The starting design is an antibody Fv directed at the E3 ubiquitin-protein ligase Topors from Percomorphaceae, possibly a single domain of that protein.

Target sequence: MSAIKVALQHSPKGGRHKTSKAMSAEVSPDSKCPICLDVFHNMSYLDRCLHKFCFRCILEWSKNKPECPLCKQPFRSIYHINSIYH

Starting design: VH: EVQLLESGGGVVQPGGSLRLSCAASGFTLSDSRANWVRQAPGRGLEWVSAILGNGGSTYYADSVKGRFTISRDNSKNTLYLQMNSLRAEDTAVYYCAKRQVYDSSGSGFNLSEYWGQGTLVTVSS VL: DIVMTQSPLSLPVTPGEPASISCRSSQSVLNSSGALLLDWYLQKPGQSPQLLIYLASNRASGVPDRFSGSGSGTDFTLKISRVEAEDVGVYYCMQGFHSLFTFGQGTRLEIK

Predicted structure:
Amino acid sequence: MSAIKVALQHSPKGGRHKTSKAMSAEVSPDSKCPICLDVFHNMSYLDRCLHKFCFRCILEWSKNKPECPLCKQPFRSIYHINSIYH
Amino acid sequence: EVQLLESGGGVVQPGGSLRLSCAASGFTLSDSRANWVRQAPGRGLEWVSAILGNGGSTYYADSVKGRFTISRDNSKNTLYLQMNSLRAEDTAVYYCAKRQVYDSSGSGFNLSEYWGQGTLVTVSS
Amino acid sequence: DIVMTQSPLSLPVTPGEPASISCRSSQSVLNSSGALLLDWYLQKPGQSPQLLIYLASNRASGVPDRFSGSGSGTDFTLKISRVEAEDVGVYYCMQGFHSLFTFGQGTRLEIK
């Protein structure tokens, strides 16, 4: 089984955000990880199909089967965007 | 071994309060979304509340908004549901549930969802 | 909120025969990445619910391959290719598309 490569990609500058208080803010369906149904944490995407997941979710998934959970295409790399908001 | 264990159910009068606990063992509760789901006797499942990972946002069904508060104590790996102003229609078995990606040894699927056994809340005069 | 409507509500089945359960959502549960945020659960008598299918068509860990899910946008189907006695219980669809999750009303599968 081939090793899965993890690549860090520098986030484009998008502005500054602070973590909001725990209020009932609407979360876009497109900002959810399909695996855990939480908001993306350390959003990552696969090298061929470009589907997006939490880094931890797709990393743990990849230990068993290096195929996309959505489309089943094999992947070899997980691209991880380290977004820093100031 | 992975477990979720609810506790704190009981009989209360309308207008009363109760705090439910859900203790997790074998995994970290705070790493992603956790949910409370309830089931009135003889009825279907009703989603009640969620808390997102990393101390994130909370969400509530309209039927409980303003009366129930979900919270989490990460040092105890425990989810809570504070229920105030209880009504007869809140009578149900309350479950906590957590979706978990885990290391698999067999089937080709990495996704499970853990549910506790449920704790019964009865609201009656 | 997104209303989930199941059909039928009661499903008597002869062992060894197929079964099919429908779920319709009041609005699309397909996100812009192509994910169908629709799950299926089974609650066997006296047990807690268990996840069967996630993302419309993926079997959860330990779920037999006689269970399959399909659908698009607003219309979803759970199929059991050969019903066994252990499949008795109530089946629920659930949408995870919106922040507020909602379940269908349930389909009770029984052996006749």

All structures and binding outcomes here come from computation, and none has been measured. Numbering runs sequentially along each chain rather than following an antibody scheme.

The heavy-chain loops cover target Ile35 to Asp38 and reach the helix bearing Arg56, Glu60 and Trp61. The light-chain loops lie along target Val27 to Pro34, making many hydrogen bonds through backbone atoms.

## Candidate 1

The edits are heavy-chain arginine 99 to methionine and glycine 108 to isoleucine. Arg99 rests against target Leu37, and Gly108 grazes Asn64. The resulting complex is predicted to be looser than with the running best, here the starting design. No reliable pose emerges, so the contacts cannot explain the loss.

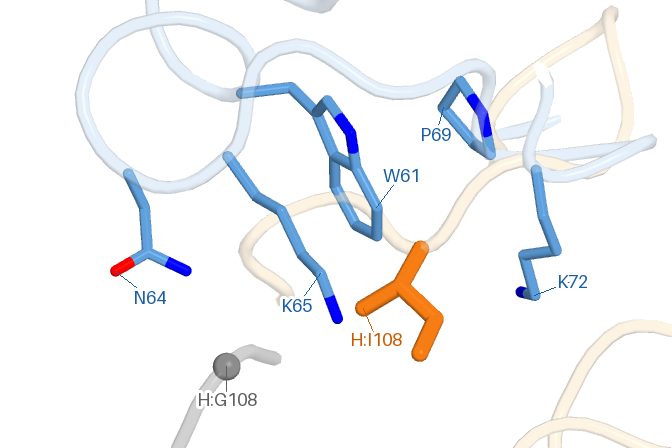
Heavy-chain glycine 108 to isoleucine, overlaid on the earlier pose near target Trp61 and Asn64, with the old side chain gray, the new orange and the target blue. These views use one predicted model apiece and draw its polar contacts as dashes; the text counts only contacts that most of the models share.

## Candidate 2

Heavy-chain asparagine 54 goes to serine, serine 104 to glycine and asparagine 110 to histidine. Asn54 hydrogen-bonds to target His41, Ser104 brushes Asn64, and Asn110 bonds to Glu60, Trp61 and Asn64. The predicted binding call is essentially no change. Ser54 only skims His41, Gly104 has no stable contact, and His110 just leans on Trp61, so the lost hydrogen bonds seem dispensable.

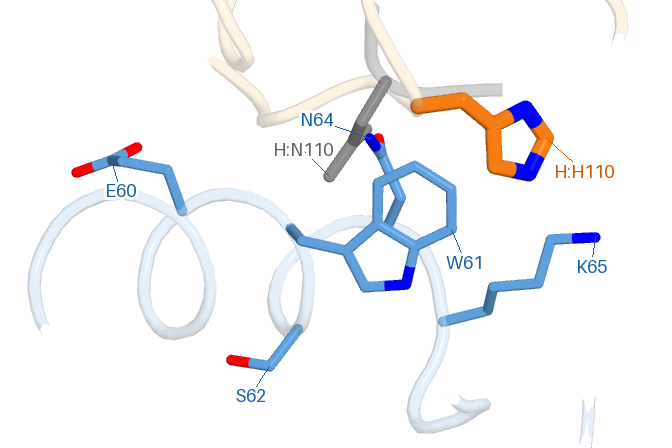
Heavy-chain asparagine 110 to histidine, with target Glu60, Trp61 and Asn64.

## Candidate 3

This candidate changes heavy-chain arginine 33 to glutamine, serine 104 to leucine and glycine 108 to lysine. Arg33 contacts target Asp38 near the like-charged Lys32, while the other two graze Asn64. Swap these in and the binder is expected to be weaker. The pose is uncertain, but removing a positive charge beside Asp38 or crowding the loop at 108 could be responsible.

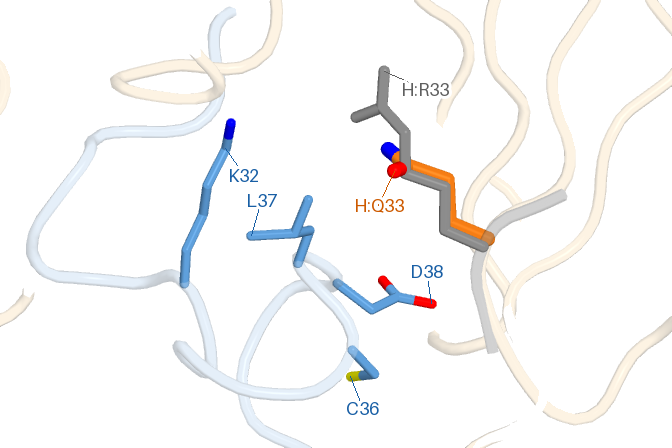
Heavy-chain arginine 33 to glutamine, with target Lys32 and Asp38.

## Candidate 4

The edits are heavy-chain tyrosine 59 to threonine and light-chain phenylalanine 101 to methionine. Tyr59 contacts target Ser24 and Ala25, and Phe101 lies against Leu37. The modelled complex is about as tight as with the running best. Thr59 still touches Ala25, but Met101 scarcely reaches Leu37. New heavy-chain contacts with target Ile35, Val39 and His41 may offset this and a lost salt bridge to Arg56.

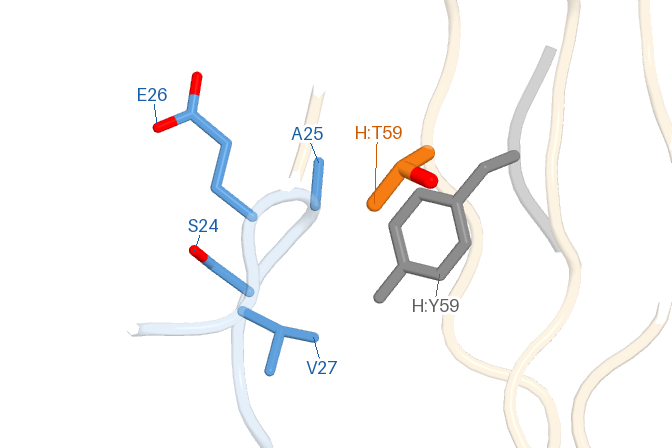
Heavy-chain tyrosine 59 to threonine, with target Ser24 and Ala25.

## Candidate 5

Heavy-chain threonine 58 goes to serine and light-chain phenylalanine 97 to tyrosine. Thr58 skims target Ala22 and Ser24, while Phe97 covers Pro29 and bonds to Lys32 through its backbone. The computed binding call is a gain, and both edits are carried forward. Tyr97 keeps those contacts, the Ser58 backbone bonds to Ser24, and heavy-chain Asp103 no longer sits near target Glu60. The added bond and reduced repulsion may both help.

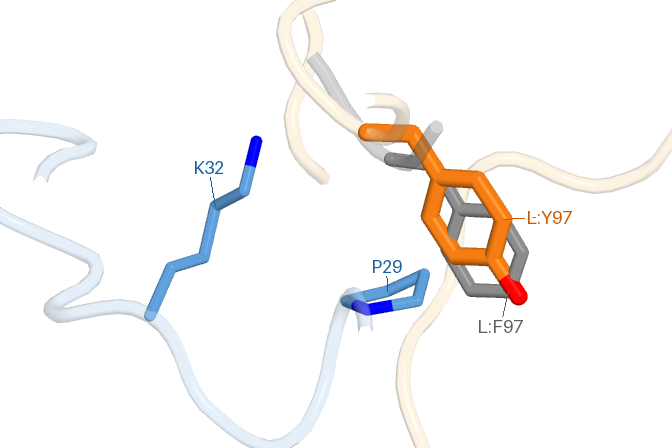
Light-chain phenylalanine 97 to tyrosine, with target Pro29 and Lys32.

## Candidate 6

This candidate changes light-chain asparagine 31 to histidine, serine 32 to tryptophan and leucine 55 to valine. Asn31 and Ser32 hydrogen-bond to target Pro29 and Asp30 respectively, and Leu55 contacts Pro34 and Leu70. With these swaps, predicted binding is much weaker. No dependable pose is found, though bulky rings plausibly disrupt the close polar fit at Pro29 and Asp30.

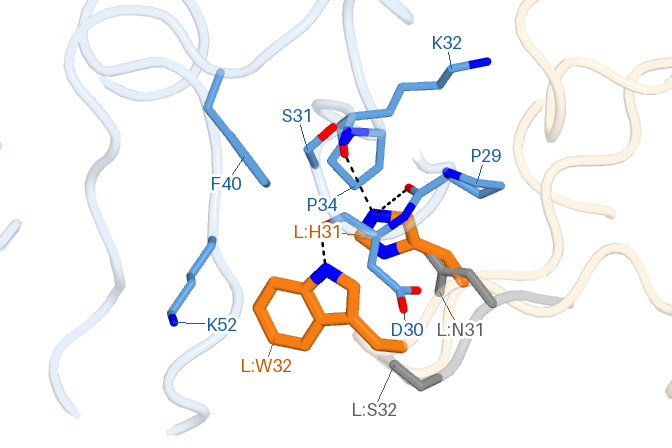
Light-chain serine 32 to tryptophan and asparagine 31 to histidine, with target Pro29 and Asp30.

## Candidate 7

The edits are heavy-chain serine 57 to lysine, heavy-chain phenylalanine 109 to tyrosine and light-chain leucine 37 to phenylalanine. Only the leucine has a consistent contact, with target Pro34. The complex is predicted to be much tighter, and this becomes the running best. Lys57 forms a salt bridge with target Glu26, Tyr109 meets Trp61 and Lys72, and Phe37 spans Lys32, Pro34 and Leu37. Charge pairing and broader aromatic packing probably contribute, in unknown shares.

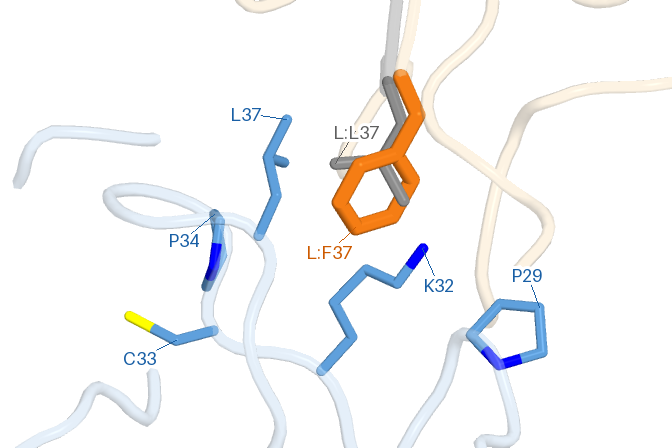
Light-chain leucine 37 to phenylalanine, with target Lys32, Pro34 and Leu37.

## Candidate 8

Heavy-chain glycine 53 goes to alanine and light-chain serine 33 to aspartate. Their backbones bond to target Asp38 and His51 respectively. The predicted call is no appreciable change. Both bonds survive, and Asp33 adds a salt bridge to target Lys52, perhaps too exposed to water to matter.

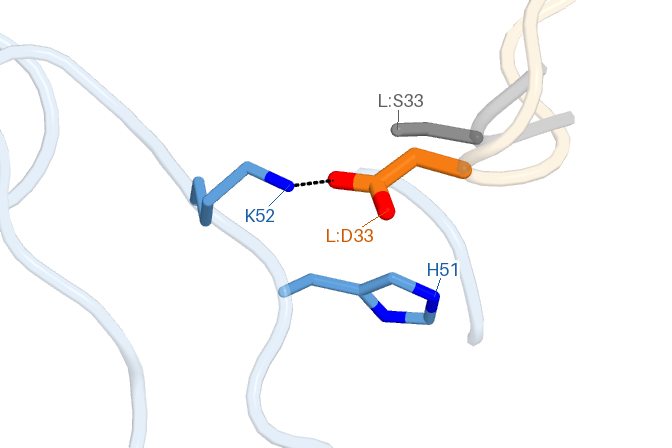
Light-chain serine 33 to aspartate, with target His51 and Lys52.

## Candidate 9

Heavy-chain glycine 53 to alanine, at target Asp38, is now paired with light-chain histidine 98 to glycine. The His98 backbone bonds to target Lys32. Swap these in and the binder is expected to perform like the running best. Ala53 additionally touches His41, and Gly98 keeps the Lys32 bond, suggesting that the histidine ring is unnecessary.

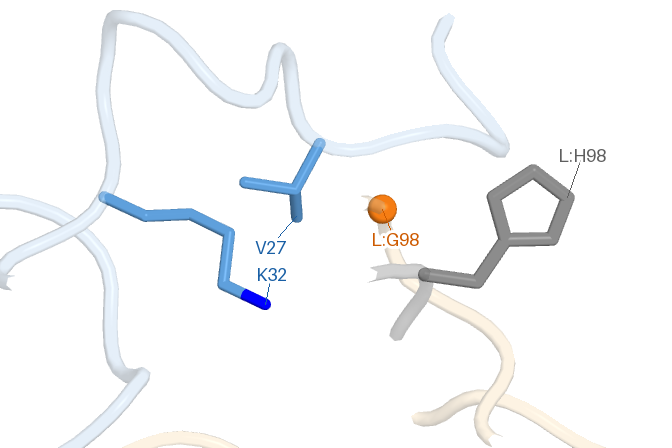
Light-chain histidine 98 to glycine, with target Val27 and Lys32.

## Candidate 10

The edits are heavy-chain leucine 52 to isoleucine, heavy-chain asparagine 54 to glutamate and light-chain tyrosine 97 to leucine. The original residues contact target Asp38, His41, and Pro29 with Lys32, respectively. The modelled complex is much looser than with the running best. Ile52 holds its contact, Glu54 loses His41, and Leu97 keeps Pro29 but not the Lys32 bond. Since serine at 54 is tolerated, likelier causes are the new negative charge near Asp38 or the missing ring at 97.

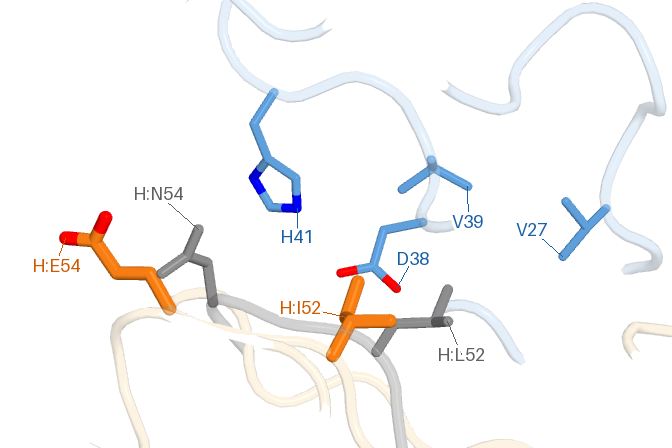
Heavy-chain leucine 52 to isoleucine and asparagine 54 to glutamate, with target Asp38 and His41.

## Candidate 11

Heavy-chain serine 32 goes to aspartate, heavy-chain glycine 53 to alanine and light-chain serine 33 to asparagine. They currently contact target Cys36, Asp38 and His51 respectively. The computed binding call is about even. Asp32 trades Cys36 for a salt bridge to target Arg56, and Asn33 adds contacts with Lys52. Heavy-chain contacts lost at Asp38 and Trp61 may cancel any benefit.

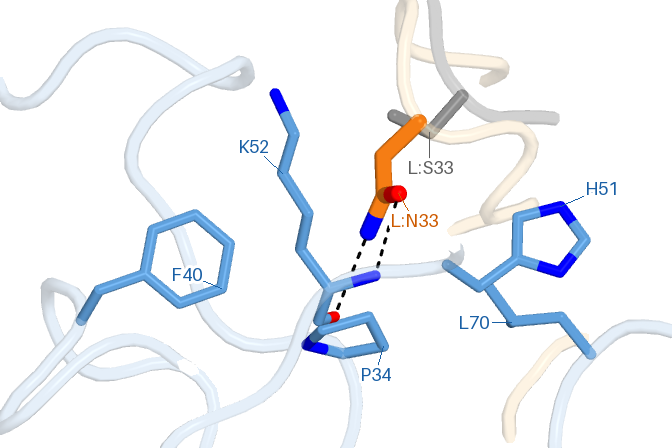
Light-chain serine 33 to asparagine, with target His51 and Lys52.

## Candidate 12

This candidate combines heavy-chain asparagine 54 to serine with light-chain serine 33 to aspartate, at target His41 and His51 respectively. With these swaps, expected binding matches the running best. Ser54 grazes Asp38 and His41, and Asp33 again pairs with Lys52, so both positions appear permissive toward these small polar residues.

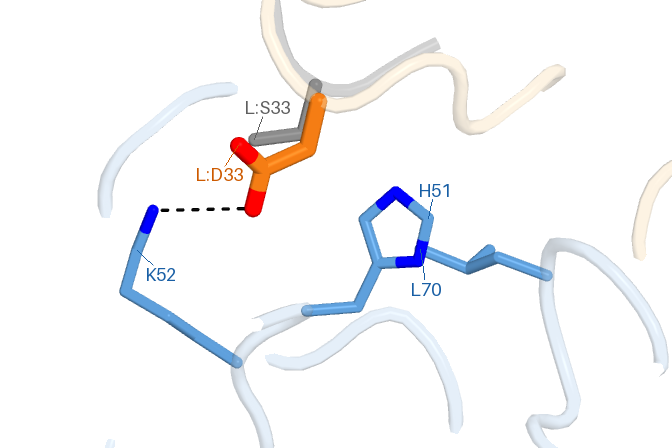
Light-chain serine 33 to aspartate, with target His51, Lys52 and Leu70.

## Candidate 13

The edits are heavy-chain serine 107 to glycine, heavy-chain glutamate 113 to serine and light-chain histidine 98 to glycine. Only His98 has a lasting contact, with target Lys32. The complex is predicted to be tighter, and all three edits are carried forward. The edited residues gain no contacts, but heavy-chain Arg99 now bonds to the backbone of target Pro34 and Ile35, and Leu111 meets Ile35. Gly98 brought no gain in candidate 9, so the heavy-chain edits may help by reseating their loop.

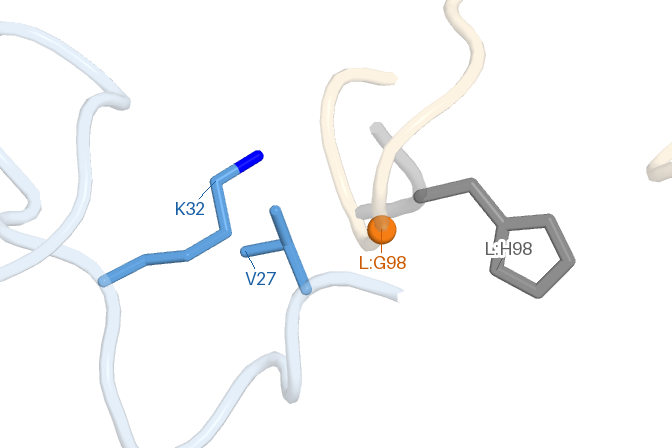
Light-chain histidine 98 to glycine, with target Val27 and Lys32.

## Candidate 14

Heavy-chain glycine 53 goes to alanine and tyrosine 102 to threonine. Gly53 bonds to target Asp38, while Tyr102 has no persistent partner. The predicted call is no real change. Ala53 adds His41 and Thr102 brushes Asn64, possibly balancing the packing that heavy-chain Val101 and Leu111 lose on target Ile35.

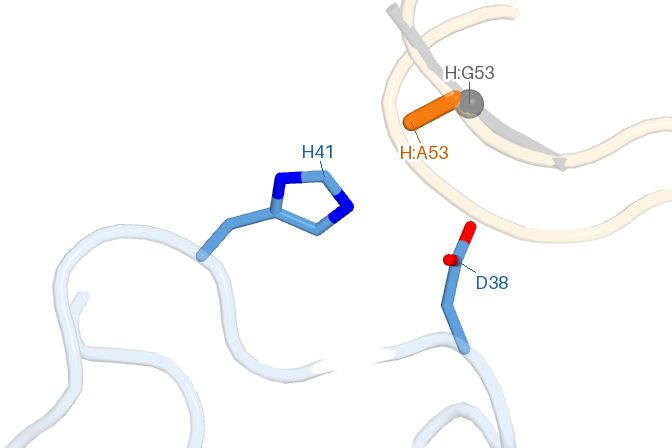
Heavy-chain glycine 53 to alanine, with target Asp38 and His41.

## Candidate 15

This candidate changes heavy-chain valine 101 to glutamate, light-chain serine 32 to tyrosine and light-chain tyrosine 97 to valine. Val101 nestles against target Ile35, Glu60 and Trp61, Ser32 bonds to Asp30, and Tyr97 covers Pro29. Swap these in and the binder is expected to be far weaker. Glu101 pairs with Arg56 but puts a charge against Ile35 and Glu60, Tyr32 loses the side-chain bond to Asp30, and Val97 meets Pro29 without a ring. Any of these could be costly.

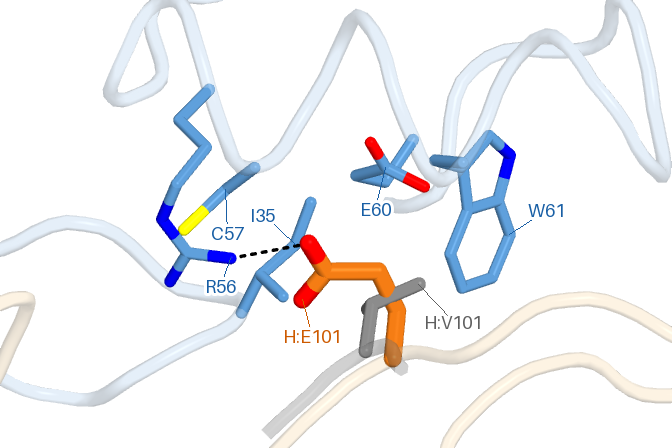
Heavy-chain valine 101 to glutamate, with target Ile35, Arg56, Glu60 and Trp61.

## Final design and target preferences

The best design is candidate 13, which accumulates the edits of candidates 5, 7 and 13. Its modelled interface is confident, and its predicted binding is far better than the starting design's.

Final design: VH: EVQLLESGGGVVQPGGSLRLSCAASGFTLSDSRANWVRQAPGRGLEWVSAILGNGGKSYYADSVKGRFTISRDNSKNTLYLQMNSLRAEDTAVYYCAKRQVYDSSGGGYNLSSYWGQGTLVTVSS VL: DIVMTQSPLSLPVTPGEPASISCRSSQSVLNSSGALFLDWYLQKPGQSPQLLIYLASNRASGVPDRFSGSGSGTDFTLKISRVEAEDVGVYYCMQGYGSLFTFGQGTRLEIK

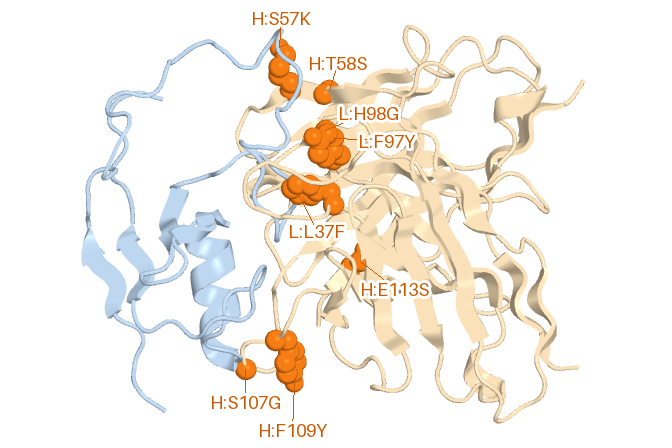
The whole final complex, target pale blue and binder pale orange, with side chains that differ from the start as orange spheres.

The predictions favor close coverage of target Pro29 to Asp38 and Trp61, although no edit was tested alone. On the light chain, this means aromatic rings at 37 and 97, compact hydrogen-bonding residues at 31 and 32, and backbone bonds to target Lys32. On the heavy chain, it means arginines at 33 and 99, and nonpolar Val101 and Leu111 against target Ile35. Lys57 and Tyr109 accompany the largest predicted gain, but their contacts with Glu26, Trp61 and Lys72 do not persist in the final model.

Extra salt bridges to target Lys52 or Arg56 bring no evident benefit. The predictions argue against glutamate at heavy-chain 54 or 101, large residues at heavy-chain 108 or light-chain 32, and aliphatic replacements for the ring at light-chain 97.